Mutating a minibinder against the lipoprotein-releasing system ATP-binding protein

The target was the lipoprotein-releasing system ATP-binding protein, or possibly one domain of it, and the starting design was a 78-residue minibinder. The structures and outcomes described here are predictions from a structural model, plausible but untested by experiment.

Target sequence: MSDKYIIQIKNLTKIFGDGVEIKALDGINLDIERGEFLAIIGPSGSGKSTLLNQIGILDTPTSGTILLDGVDVTEMSDKQRSKTRNKQLGFIFQYHHLLPDFNALENVMMPLLISGVKSSKAREIARRVLDEVGLGDRMDHRPNQLSGGQNQRVAIARALVNKPSIVIGDEPTGNLDSKASENIYELLRKLNREHNQTFILVTHDERMAAKTDRIIRLVDGRVAENSINSS

Starting design: MTKAEEFVEIVSRIAKKAVGYTMEQAPDNENVFIVKDPNGKEISRKDDIYLAIRALEPYLSPSSQSRIARELKEEIKK

The binder sat against the target with three helices and two loops. From its first helix, Lys3, Ala4 and Phe7 covered a hydrophobic helical patch formed by target Met110, Leu113 and Ile114. Its second helix reached from that patch to the target loop around His97 and Leu99. The third lay along target Asp101 and Phe102, with binder Ile76 extending to Met109 and Leu113. In the binder's loops, Glu30 and Asp47 formed salt bridges with target Lys79 and Arg85, respectively. Each variant was built on the best design so far, called the reference, and compared with it.

When Y50N and S66K were introduced together, the model predicted tighter binding. In the binder's second helix, Tyr50 had contacted target Leu99, Asn107, Met110, Pro111 and Arg158 and hydrogen-bonded to the Asn107 backbone. The smaller Asn50 kept only Leu99 and Met110. In the third helix, Ser66 had lacked a stable partner, whereas Lys66 reached target Asp101 to form a salt bridge, although it also came near the positive Arg142. The new charge pair may have helped, but neither mutation was tested alone. Both entered the reference.

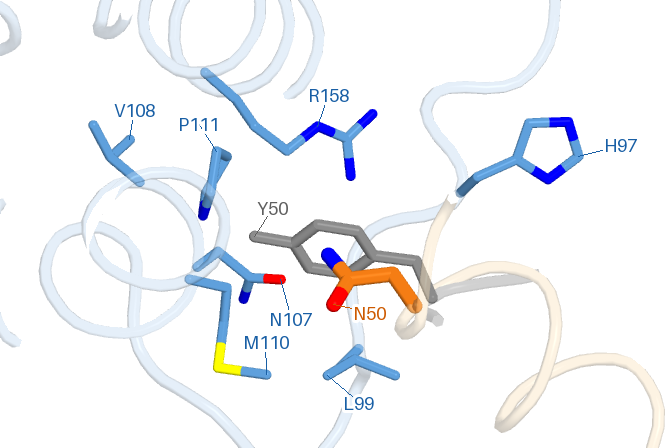
Y50N near target Leu99, Asn107, Met110 and Arg158, with the old side chain in gray, the new one in orange and target residues in blue. Here and below, any dashes link polar atoms that lie close in one sampled model; some don't hold up in repeat predictions, and the text doesn't count them.

N31Y was flagged as a possible affinity gain. Binder Asn31, in a loop, had only grazed target Ser82, Lys83 and Asn86, while Tyr31 lay firmly against them. Its broad ring probably covered this polar helical surface better than the short amide could. Tyr31 was carried forward.

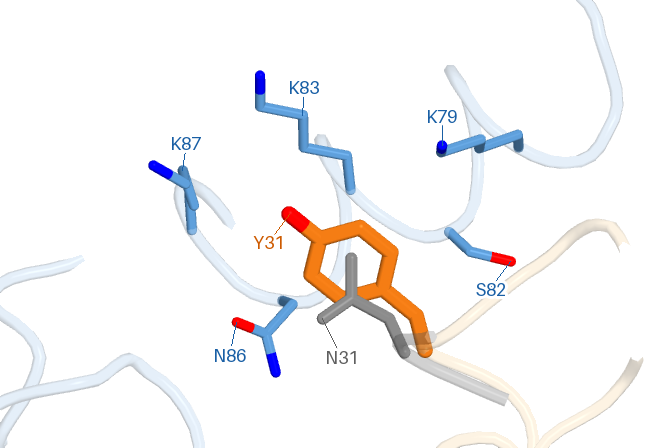
N31Y beside target Ser82, Lys83 and Asn86.

No effect on affinity was expected from N29H. In the same binder loop, Asn29 had rested on target Lys79 and hydrogen-bonded to Ser82. His29 touched Asp78 and Ser82 without that bond, and binder Glu30 lost its salt bridge. Meanwhile, binder Tyr31 and Phe33 reached target Ile114, and binder Asp48 paired with target Arg158. Gains and losses may have cancelled, and the reference kept Asn29.

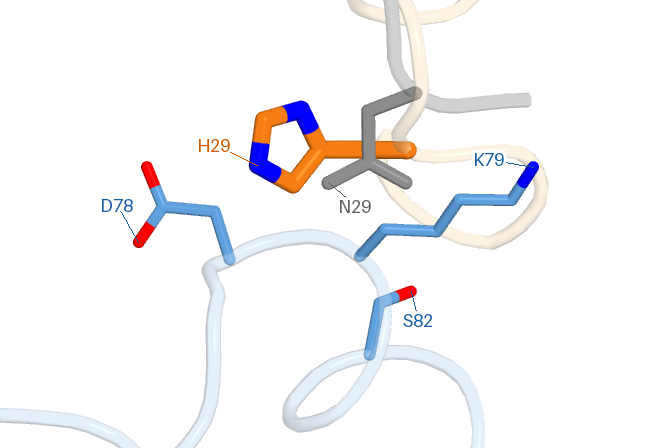
N29H beside target Asp78, Lys79 and Ser82.

With L51I, the model pointed to tighter binding. Leucine and isoleucine at this second-helix position both leaned on target His97, so the differences lay elsewhere. Binder Phe33 met target Ile114, Asp48 formed a salt bridge with target Arg158, and Asn50 hydrogen-bonded to the backbone of target His97. Branching closer to the main chain may have seated the helix a little differently. The reference now held Y50N, S66K, N31Y and L51I.

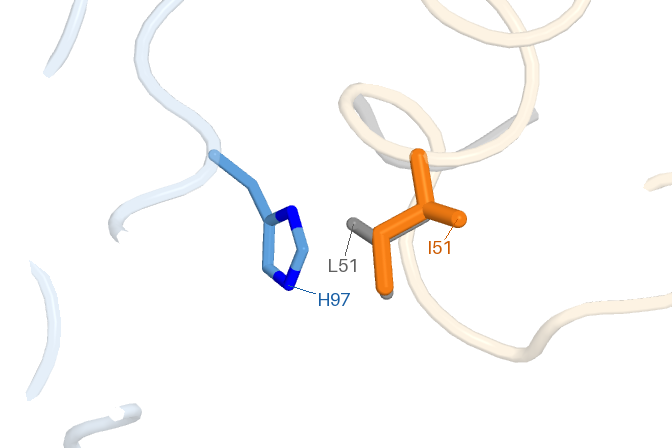
L51I next to target His97.

R54I came up as probably neutral for affinity. From the binder's second helix, Arg54 had stretched across target His97, Leu99 and Pro100 and hydrogen-bonded to the Leu98 backbone. Ile54 retained only His97 and Leu99, and binder Asn50 no longer rested against His97. Nonpolar coverage of this loop was apparently enough without the arginine's hydrogen bond. With no advantage to the mutation, Arg54 stayed.

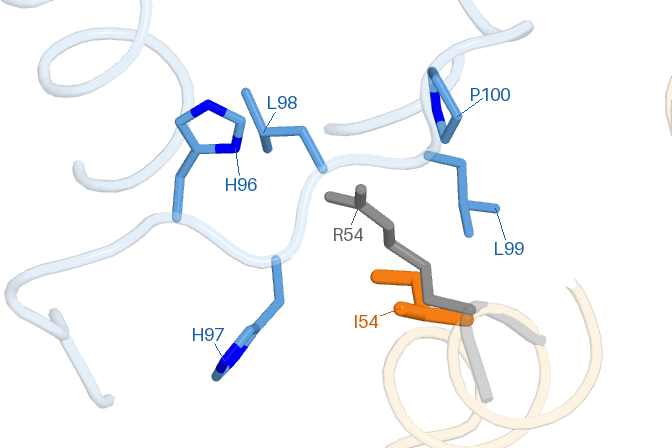
R54I against target His97, Leu98, Leu99 and Pro100.

The predicted effect of Y31F with E75L was detrimental. Lacking the tyrosine hydroxyl, binder Phe31 stayed on target Lys83 and Asn86 but left Ser82. At position 75 in the third helix, both glutamate and leucine merely brushed target Ser119. The backbone of binder Ile76 gained a hydrogen bond to target Arg123, while Asn50 lost its packing with target His97. The hydroxyl may suit the polar surface, but the cost could have come from either mutation. Neither was kept.

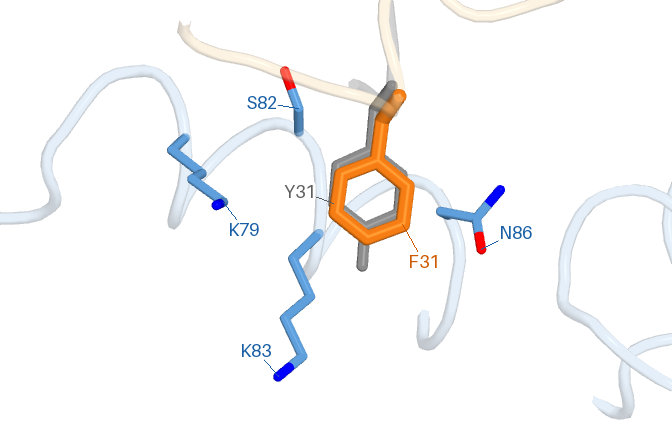
Y31F beside target Ser82, Lys83 and Asn86.

Introducing D48V led to far looser predicted binding. Asp48, in the loop before the binder's second helix, had formed a salt bridge with target Arg158. With valine there, the model could not place the binder reliably, so no new contacts could be read. Losing the charge pair may have contributed, as may disturbing the start of the helix, which aspartate often stabilizes. Asp48 was retained.

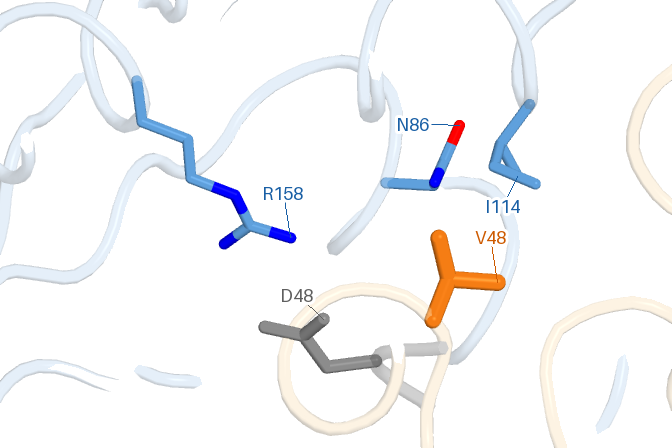
D48V laid onto the reference pose, near target Asn86, Ile114 and Arg158.

A69L drew a flag for possible affinity loss. Ala69, in the binder's third helix, had fitted against target Asp101 and Phe102, and Leu69 also reached Leu99 and Pro100. However, binder Asp48 lost its bridge to target Arg158, and Asn50 lost both its hydrogen bond to Arg158 and its packing with His97. The extra bulk may have nudged the neighboring helix out of position. The mutation was dropped.

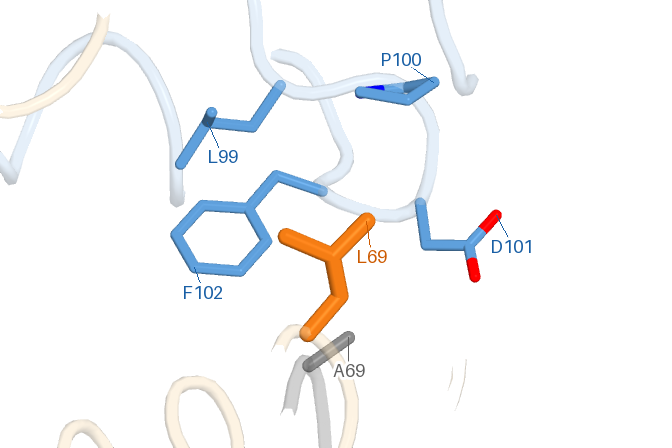
A69L against target Leu99, Pro100, Asp101 and Phe102.

The computed effect of R54K on affinity was unfavorable. Binder Lys54 preserved the positive charge but touched only target His97, giving up Leu99, Pro100 and the hydrogen bond to Leu98. Binder Asn50 also lost its packing with target His97 and its hold on Arg158. Since isoleucine had been tolerated, covering the loop seemed to matter more than charge. The reference was unchanged.

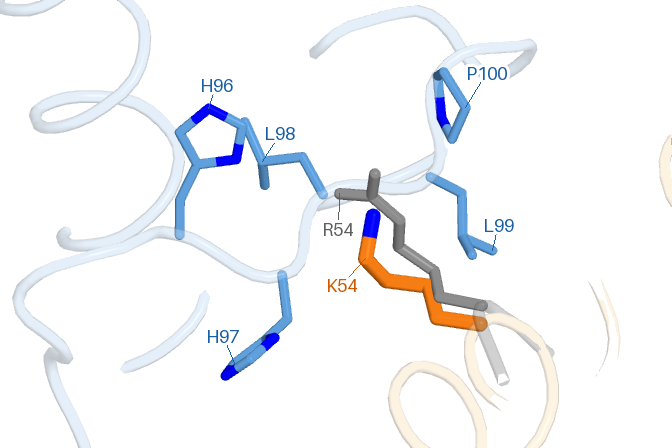
R54K beside target His97, Leu98, Leu99 and Pro100.

With D47N in place, looser binding was predicted. The salt bridge from this binder loop to target Arg85 disappeared, and Asn47 made only glancing contact with Leu58, Arg85 and Phe91. Binder Asp48 also parted from target Arg158, and Asn50 from His97. Asparagine is nearly the same shape as aspartate, which suggested that the negative charge was what mattered. Asp47 stayed.

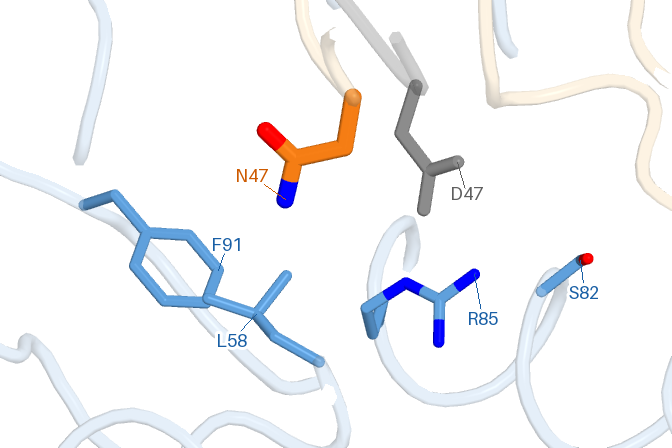
D47N near target Leu58, Arg85 and Phe91.

R54P was marked as a possible loss of affinity. Of the arginine's target partners, binder Pro54 kept only Leu99. Also missing were the binder's Phe33 contact with target Ile114, its Asp48 bridge to Arg158 and its Asn50 hydrogen bond to His97. Proline is short and cannot donate a helical backbone hydrogen bond, so it may have both uncovered the target loop and strained the binder helix. It was not adopted.

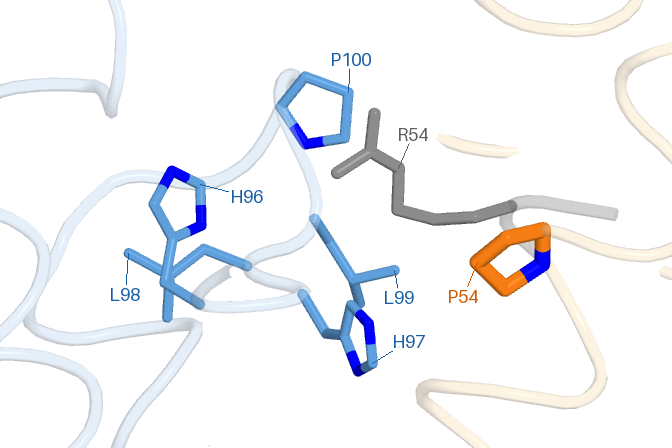
R54P beside target His97, Leu98, Leu99 and Pro100.

For E30K, the expected effect on affinity was detrimental. Binder Glu30 had paired with target Lys79, but Lys30 found no lasting contact, as would be expected between like charges. Binder Asn50 also lost its packing with target His97, and Ala69 with Phe102. The reference kept Glu30.

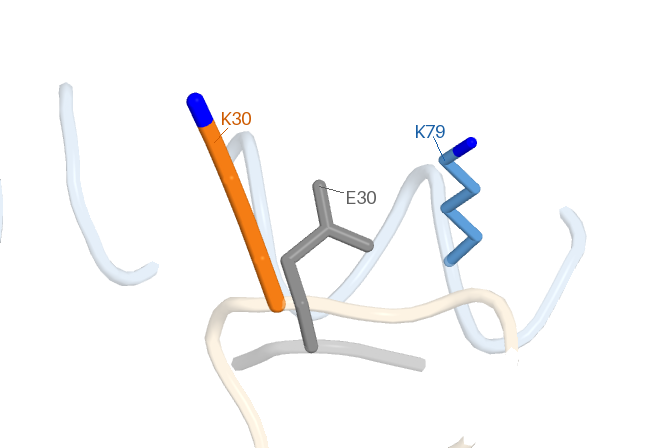
E30K near target Lys79.

When P38K and R67Q went in together, predicted binding held steady. Neither binder position, one in a loop and one in the third helix, engaged the target consistently before or after, which probably explained the indifference. The packing of binder Asn50 on target His97 lapsed again, evidently at little cost. Neither mutation was carried forward.

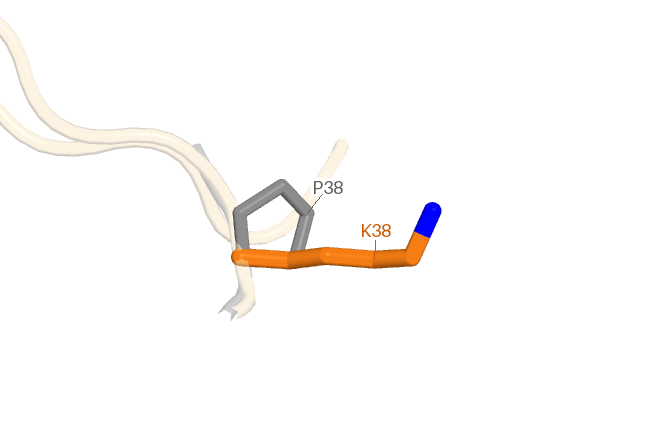
P38K, with no target residue close enough to be drawn.

The pairing of K17E and E30P was flagged for possible affinity loss. Position 17, in the binder's first helix, had no stable target contact with either side chain. Pro30 only skimmed target Lys79, where glutamate had formed a salt bridge. Binder Asp48 and Asn50 also lost their polar links to target Arg158, and Asn50 its packing with His97. The missing charge at position 30 was a plausible cause, though effects of the proline backbone or of K17E could not be excluded. Both were discarded.

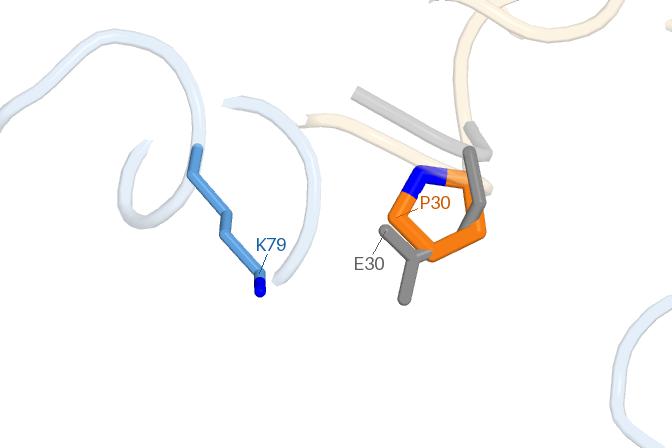
E30P near target Lys79.

The modelled effect of I76A on affinity was strongly detrimental. Near the end of the binder's third helix, Ile76 had nestled among target Phe102, Met109 and Leu113. Ala76 kept only the backbone hydrogen bond to target Ser119. The whole binder shifted, separating its Phe7 from target Leu113, Phe33 from Ile114 and Asp48 from Arg158. The isoleucine appeared to be a hydrophobic anchor that a methyl group could not replace, and it was retained.

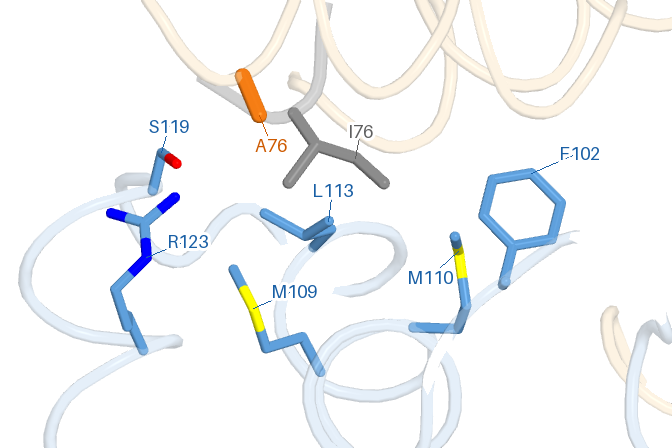
I76A among target Phe102, Met109, Leu113 and Ser119.

Introducing E30Q gave looser binding in the model. Binder Gln30 matched glutamate in length but held no steady contact with target Lys79, and Asn50 again lost its packing with target His97. Together with E30K, this suggested a preference for negative charge at position 30, although N29H had shown that losing the bridge could be offset. Glu30 stayed.

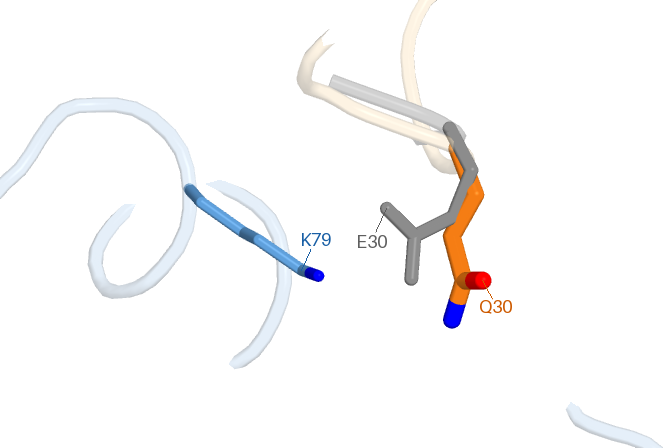
E30Q near target Lys79.

F7M combined with F33I was flagged as a possible large loss of affinity. Phe7, in the binder's first helix, had spanned target Met110, Leu113 and Ile114, whereas Met7 reached only Met110. Phe33, on a binder strand, had touched target Ile114, and Ile33 did not. Binder Lys66 gained packing with target Asp101, and Ile76 with Met110, but Asn50 came away from target His97 and lost its hydrogen bond to Arg158. The rings probably covered the hydrophobic patch better and may also have supported the binder's core, though their separate roles were unresolved. Both phenylalanines were kept.

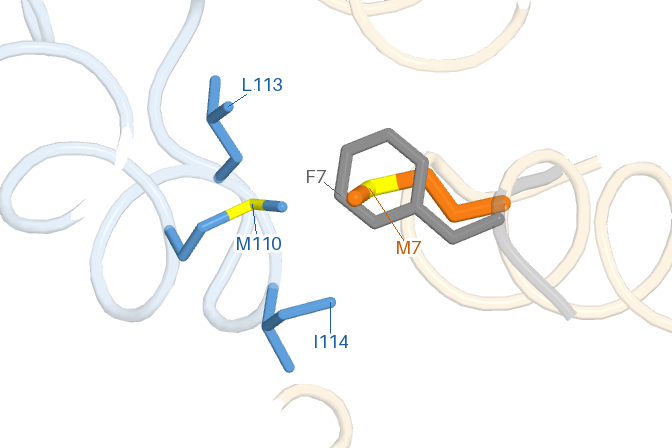
F7M against target Met110, Leu113 and Ile114.

The best design overall carried N31Y, Y50N, L51I and S66K. It was predicted to bind far better than the starting design, and its interface was modelled with confidence.

Final design: MTKAEEFVEIVSRIAKKAVGYTMEQAPDNEYVFIVKDPNGKEISRKDDINIAIRALEPYLSPSSQKRIARELKEEIKK

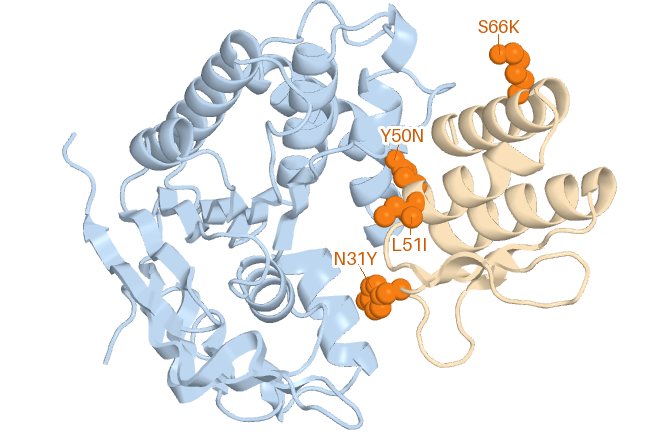
The whole final complex, with the target in pale blue, the binder in pale orange and the side chains that differ from the start as orange spheres.

For this target, the predictions favored substantial hydrophobic side chains over its Phe102, Met109, Met110, Leu113 and Ile114. Binder Ile76 was the clearest case, with Phe7 and Phe33 supported as a pair. They also favored acidic binder residues opposite the target's basic ones: Glu30 for Lys79, Asp47 for Arg85 and Asp48 for Arg158. Binder Tyr31 suited the polar surface at target Ser82, Lys83 and Asn86. Along the target's His97 loop, the preferred binder residues were isoleucine at 51 and a side chain at 54 that covered both His97 and Leu99, as arginine and isoleucine did. Binder Asn50 and Lys66, the latter facing target Asp101, were favored together, with their individual shares unknown.

The predictions argued against shrinking binder Ile76, replacing both phenylalanines, neutralizing or reversing the acidic loop residues, putting lysine or proline at 54, and enlarging Ala69 to leucine, where added local contact came at the expense of the interface elsewhere.